A minibinder against a Clostridiaceae metal-dependent transcriptional regulator

A phenylalanine near the target's C-terminus marks this site, a largely helical surface of aromatic and aliphatic side chains mixed with charged ones. The target is a metal-dependent transcriptional regulator from Clostridiaceae, or possibly one domain of it.

Target sequence: MHNIVDSSENYLEAIYRIKLNQQCVRSIDVANFLDLSKASVSRAMKKLKDSKLIDINNDAFIELTEEGKKIATSIYEKHMFLRQFFIKIGVDEAVADKDACKVEHVISEESFEKMKKYFNP

Starting binder: QSLFFGGSDAEFIRFILEMLAEFREQLKKNGDSPEMREVIEIFKKLLKIAKKRQKRRKKKKKKKKKKKN

Here is the predicted structure of the unmutated complex.
Amino acid sequence: MHNIVDSSENYLEAIYRIKLNQQCVRSIDVANFLDLSKASVSRAMKKLKDSKLIDINNDAFIELTEEGKKIATSIYEKHMFLRQFFIKIGVDEAVADKDACKVEHVISEESFEKMKKYFNP
Amino acid sequence: QSLFFGGSDAEFIRFILEMLAEFREQLKKNGDSPEMREVIEIFKKLLKIAKKRQKRRKKKKKKKKKKKN
Repeated sequence: MHNIVDSSENYLEAIYRIKLNQQCVRSIDVANFLDLSKASVSRAMKKLKDSKLIDINNDAFIELTEEGKKIATSIYEKHMFLRQFFIKIGVDEAVADKDACKVEHVISEESFEKMKKYFNP
Repeated sequence: QSLFFGGSDAEFIRFILEMLAEFREQLKKNGDSPEMREVIEIFKKLLKIAKKRQKRRKKKKKKKKKKKN
């Protein structure tokens, strides 16, 4: 089972990524993006709201709080760097995206900084 | 500053091996983690790709030397 931190990071990153292409984000958008049930996403959104990582307005639109955005942008940075890193080595683009998703939540900040130094000496 | 390090294949392979060693130590310290095991498998595959690229580039270098000589 994934720990709660990993689940939160996936949802926060998804919200951030959807907002890059859409003005408004609702639970159904997150469900479609992550290929999860609406019920599961609704429960997760309530939990994130209770943790003050998102707000949900009267129109049911999801917004990242400042703290939620910090987490989401941190994970997104790791995603994009790792994806590019894998593609450059010759990993297929679709596989690279999936592998980046798996690594970004587990890699320590120290390890990630070492990777960035290797490619940006 | 350089945005990319275009170092040798050997340096890149050493880096991947160092990352694998670090991930394995984290697994030992923090206990068994399916997520970290999956990351280790991903980097093992990356190592395979890197070694294959090194082999291919060595063959290309040999061909270029023969042509010049």

The binder meets the site with an N-terminal loop and two helices. Each mutant is made from, and compared with, the working design, meaning the best binder so far. All structures and outcomes here are computed predictions, and none has been measured.

1. L3F+F43R changes loop residue Leu3, which grazes target Phe119 and Asn120, and Phe43 in helix 2, which rests on target Val103 and Met115. The mutant is a much poorer predicted binder and is dropped. It cannot be reliably placed on the target. Burying arginine's charge is a plausible cause, though the edits are not separated.

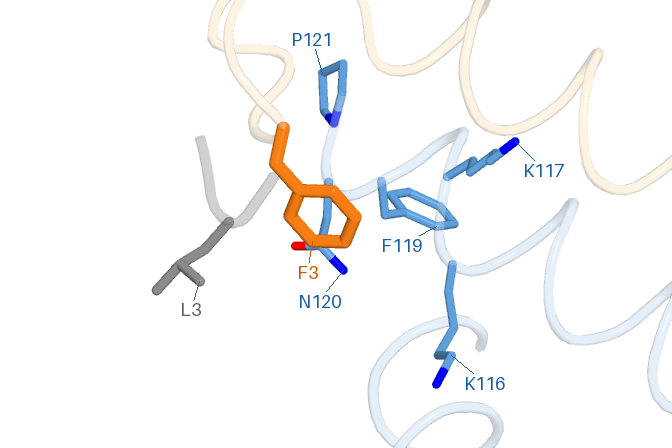
L3F, overlaid on the earlier pose near target Phe119 and Asn120, with the old side chain gray, the new one orange and target residues blue. The close-ups each come from a single predicted structure, whose polar contacts are dashed; a bond that most other predictions lack is treated as absent in the text.

2. K45R replaces a helix 2 lysine that has no lasting target contact. The edit is predicted to be advantageous and enters the working design. Arg45 forms a salt bridge with target Asp99, probably because its longer side chain and broad guanidinium group reach the carboxylate more readily.

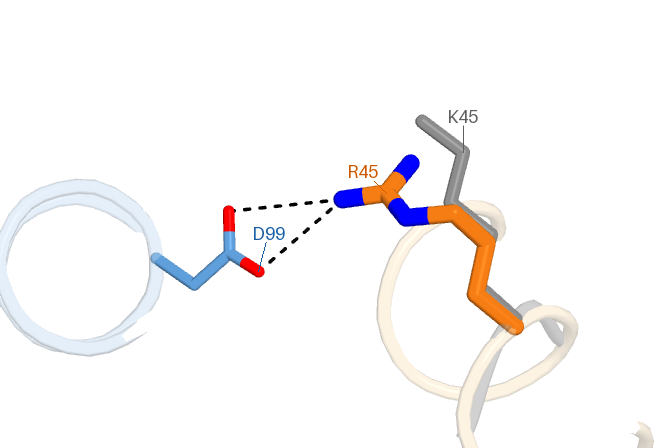
K45R beside target Asp99.

3. Q1L+S2W alters the binder's tip, where Gln1 brushes target Pro121 and Ser2 skims target Tyr118 through Pro121. This is a poorer predicted binder, and neither edit is kept. Leu1 lies against target Lys88, while Trp2 only grazes target Asn120. The large indole seems to find no pocket, but either edit could be responsible.

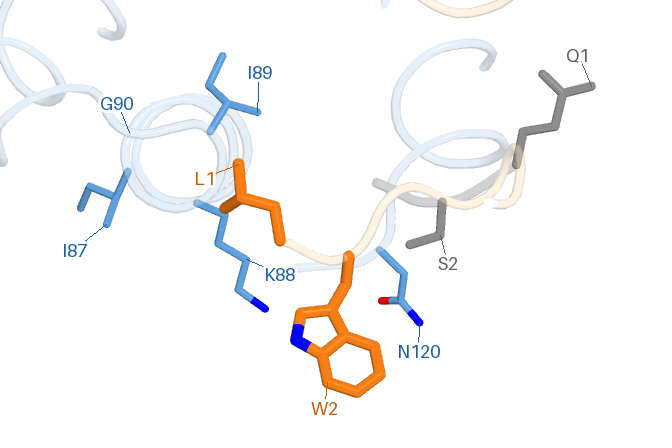
Q1L+S2W near target Lys88 and Asn120, with the old binder overlaid on the new pose.

4. E38I replaces a helix 2 glutamate that lies along target Lys102 and forms a salt bridge with it. The change is predicted to be severely damaging, so Glu38 stays. Ile38 still touches the lysine but cannot pair with its charge. That loss likely outweighs contacts gained elsewhere, including binder Phe23 against target Ile107.

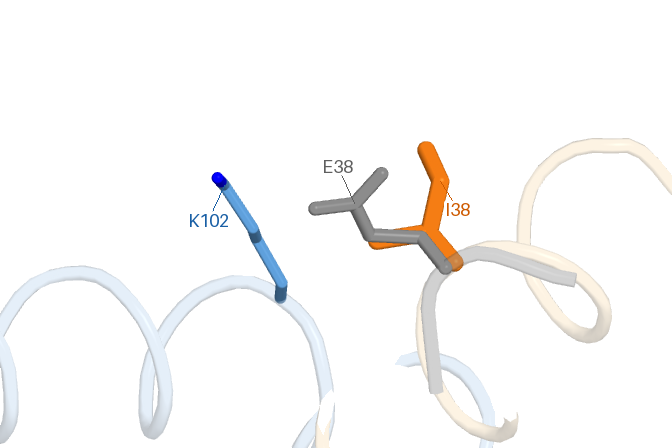
E38I beside target Lys102.

5. L46A shortens a helix 2 leucine seated against target Phe86 and Ile89. The mutant is a better predicted binder and becomes the working design. Ala46 keeps the contact with target Phe86, the pose shifts, and binder Phe5 gains target Phe81, Gln84 and Phe85. Less bulk here may let the binder settle with its loop against those aromatic rings.

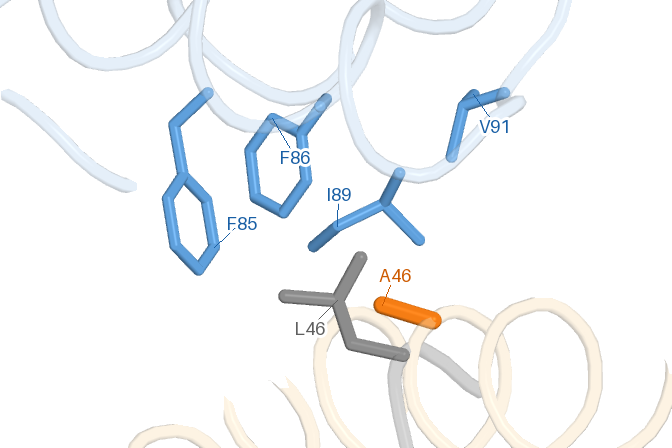
L46A among target Phe85, Phe86, Ile89 and Val91.

6. E11Q+Q26H edits helix 1, where Glu11 lightly touches target Tyr118 and Phe119, and Gln26 just reaches target Ser108. The pair is predicted to be tolerated, without benefit, and is not retained. Gln11 keeps the same faint contacts and His26 has no steady partner, suggesting that these side chains contribute little.

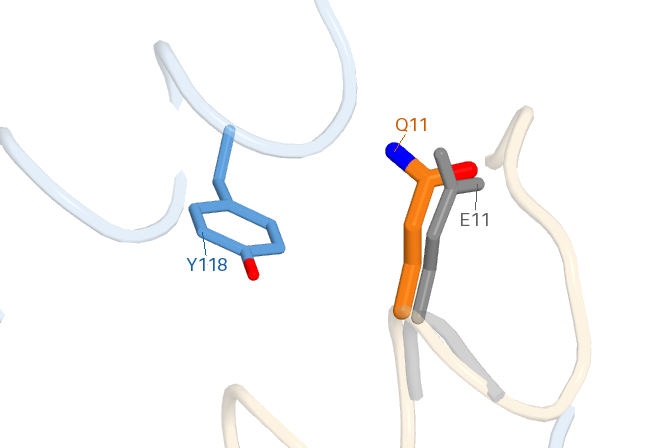
E11Q beside target Tyr118.

7. E35K reverses the charge of a helix 2 residue that grazes target Val106. Predicted binding is about the same, and the working design stands. Lys35 touches and hydrogen-bonds to target His2, while binder Glu22 trades its salt bridge with target Lys114 for a hydrogen bond to target Ser108. The gains and losses may cancel.

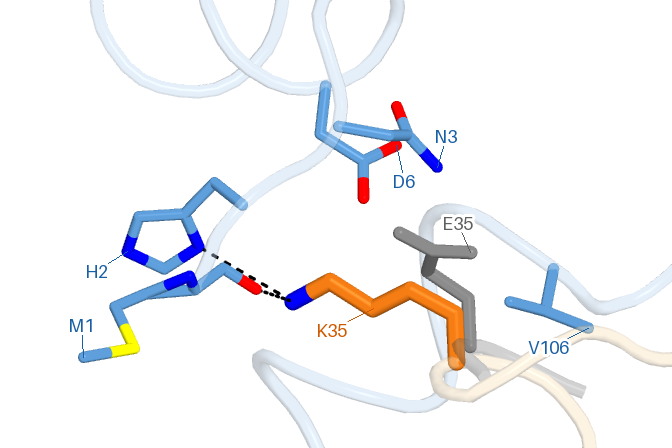
E35K near target His2, Asp6 and Val106.

8. S2N+G7Y changes two loop residues, neither in steady contact with the target. The result is a better predicted binder, and both edits carry forward. Asn2 remains unengaged, whereas Tyr7 lies against target Phe119 and hydrogen-bonds to its backbone. Binder Phe4 also takes over from Phe5 against target Phe81, Gln84 and Phe85. The new tyrosine contacts and a less flexible loop could explain the gain, but neither edit is tested alone.

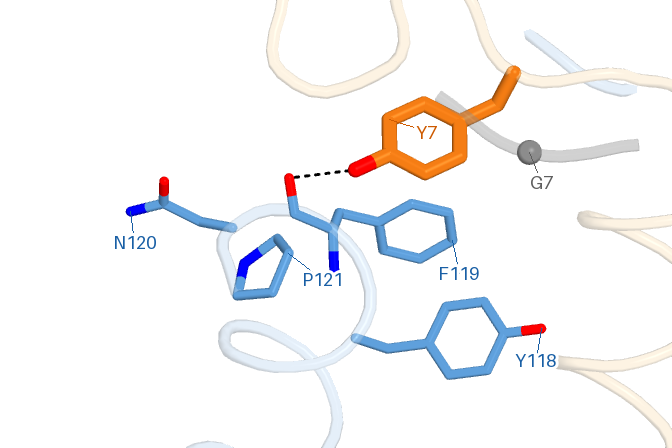
G7Y near target Tyr118, Phe119, Asn120 and Pro121.

9. E35K recurs in the updated working design, where Glu35 sits against target Val106. It is predicted to be tolerated, with no gain, and is left out. Lys35 holds the same contact, presumably because either side chain can offer its methylene groups to the valine.

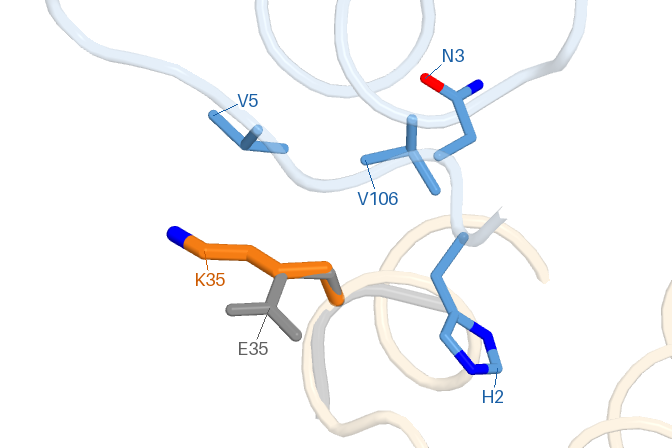
E35K near target His2, Val5 and Val106.

10. R14N shortens a helix 1 arginine in glancing contact with target Tyr118. Predicted binding is essentially unchanged, so Arg14 remains. Asn14 hydrogen-bonds to that tyrosine, but such a bond may do little more than replace one with water.

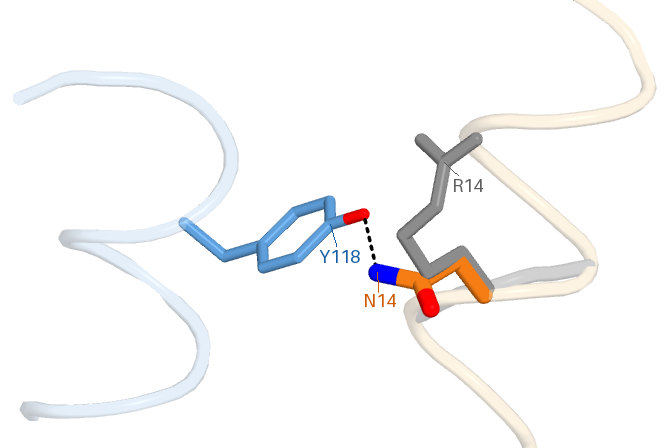
R14N beside target Tyr118.

11. I42Y enlarges a helix 2 residue nestled among target Phe86, Asp99, Lys102 and Val103. The mutant is a far poorer predicted binder and is discarded. Tyr42 retains target Phe86 and hydrogen-bonds to target Asp99, but leaves the lysine and valine. Binder Phe43 loses target Val103, and binder Tyr7 loses its hydrogen bond, although the loop gains bonds to target Gln84. The ring is probably too large, disturbing the fit well beyond its own position.

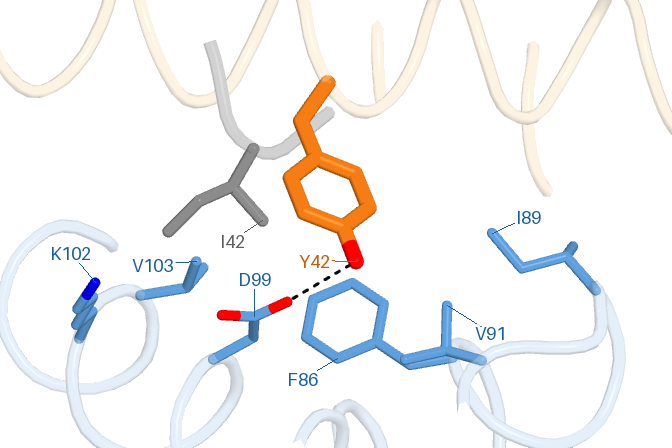
I42Y among target Phe86, Asp99, Lys102 and Val103.

12. F4Y+R53K changes loop residue Phe4, which contacts target Phe81, Gln84, Phe85, Lys88 and Phe119, and Arg53 in helix 2, which touches target Ile89 near the like charge of target Lys88. The pair is predicted to be damaging and is set aside. Tyr4 has no stable contact, while Lys53 hydrogen-bonds to the backbone of target Lys88. A hydroxyl may be hard to bury in this aromatic patch, though the effect of F4Y is not isolated.

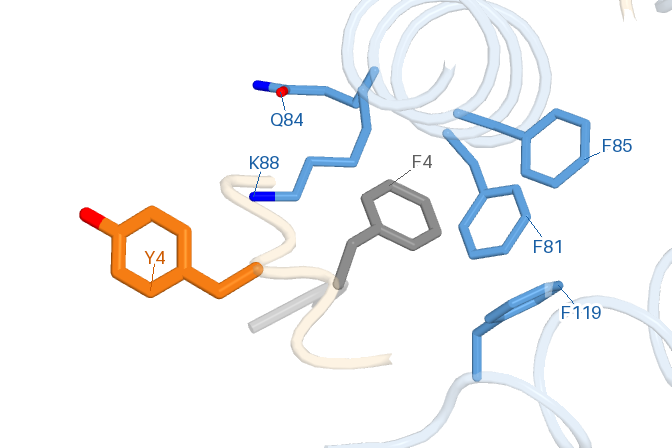
F4Y near target Phe81, Gln84, Phe85, Lys88 and Phe119.

13. F43E replaces the helix 2 ring that now lies against target Phe86 and Val103. The edit is predicted to be highly damaging, and Phe43 stays. Glu43 keeps only target Phe86, and binder Phe23 exchanges target Met115 for Val103. Together with the earlier arginine mutant, this suggests that the nonpolar surface here disfavors charge of either sign.

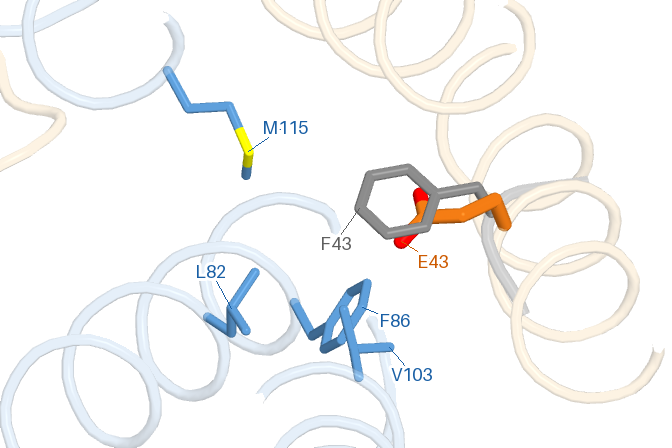
F43E among target Leu82, Phe86, Val103 and Met115.

14. F12L+E35K changes Phe12 in helix 1, which meets target Phe85, Lys88, Ile89 and Phe119, and Glu35, which rests on target Val106. The combination is predicted to be neutral and is not adopted. Leu12 preserves those contacts, and Lys35 keeps the valine while adding a salt bridge to target Asp6. That bridge brings no evident benefit, perhaps because water competes for it.

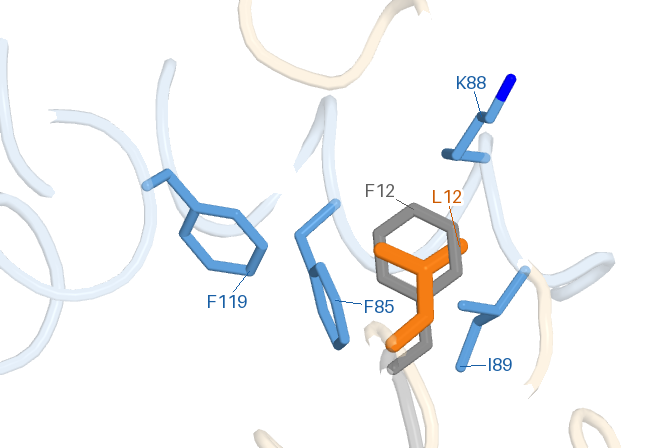
F12L, from the paired edits, among target Phe85, Lys88, Ile89 and Phe119.

15. F12L alone replaces the ring lying against target Phe85, Lys88, Ile89 and Phe119. It is predicted to be tolerated but no better, so Phe12 remains. Leu12 reaches the same partners, and the backbone of binder Leu3 gains a hydrogen bond to target Gln84. Nonpolar bulk appears sufficient here, with or without a ring.

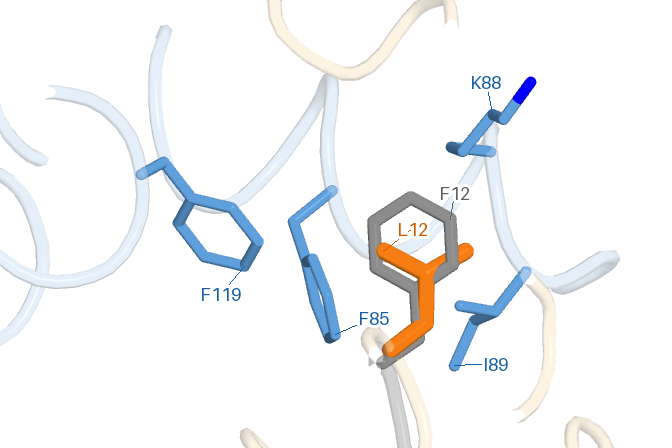
F12L alone among target Phe85, Lys88, Ile89 and Phe119.

16. I49A trims a helix 2 side chain that covers target Gly90 and Val91. Predicted binding holds about level, and the working design keeps Ile49. Ala49 only skims target Ile89 and Val91, while binder Arg53 gains a hydrogen bond to the backbone of target Lys88. The lost packing may be minor, or the new bond may offset it.

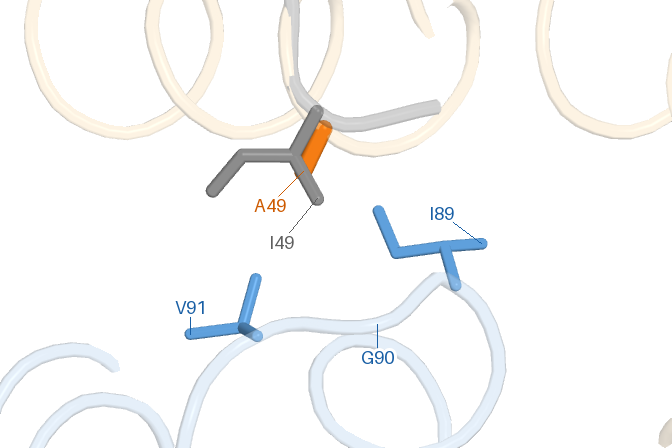
I49A near target Ile89, Gly90 and Val91.

17. Y7E replaces the loop tyrosine that rests on target Phe119 and bonds to its backbone. The mutant is a poorer predicted binder, so Tyr7 stays. Glu7 still touches the phenylalanine but lacks the hydrogen bond, and binder Phe23 and Ala50 lose target Met115 and Ile89, respectively. A likely reason is that a carboxylate, unlike tyrosine's hydroxyl, cannot donate to a backbone carbonyl, and glutamate offers less nonpolar surface.

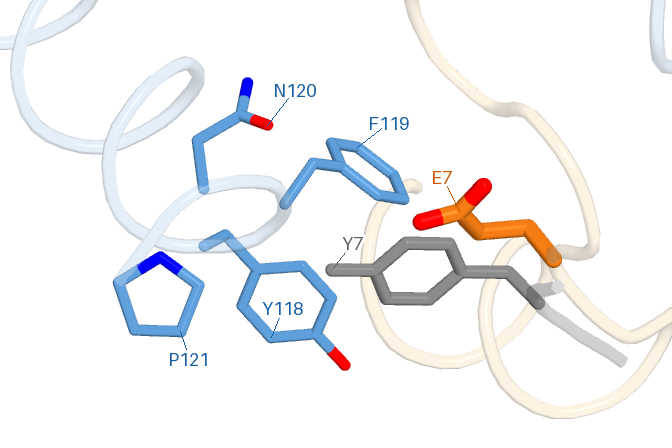
Y7E near target Tyr118, Phe119, Asn120 and Pro121.

The best design overall is mutant 8, which carries S2N+G7Y+K45R+L46A. It is a much better predicted binder than the start, with a confidently modelled interface.

Final binder: QNLFFGYSDAEFIRFILEMLAEFREQLKKNGDSPEMREVIEIFKRALKIAKKRQKRRKKKKKKKKKKKN

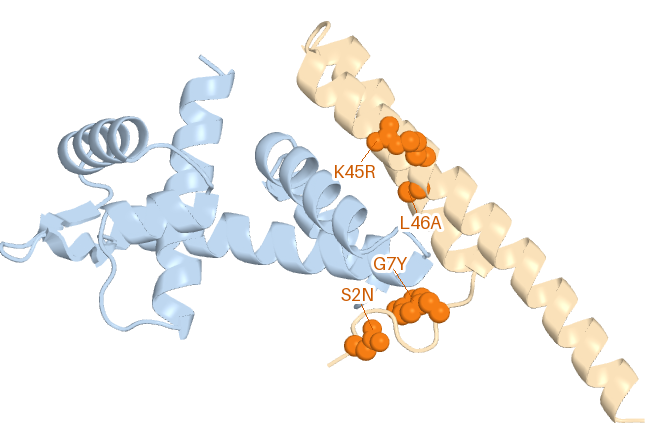
The final complex, with the target pale blue, the binder pale orange and side chains that differ from the start as orange spheres.

The predictions favor a binder that covers the target's aromatic surface with well-fitted nonpolar side chains. In the loop, that means Phe4 against target Phe81, Phe85 and Phe119, and Tyr7 bonded to the backbone of target Phe119, although the evidence for Phe4 comes from paired edits. In helix 1, position 12 accepts phenylalanine or leucine. Binder Phe15, Met19 and Phe23 all contact target Met115, but are never varied.

In helix 2, the predictions favor isoleucine at 42, phenylalanine at 43 and a small residue at 46, all against target Phe86. Alongside them, binder Glu38 pairs with target Lys102 and binder Arg45 with target Asp99. Binder positions 11, 14, 26, 35 and 49 tolerate the substitutions tried. The changes to avoid, on these predictions, are charge at 43, tyrosine's bulk at 42, loss of the acid at 38 and glutamate at 7, and, less certainly, a hydroxyl at 4 or large hydrophobic residues at the N-terminal tip.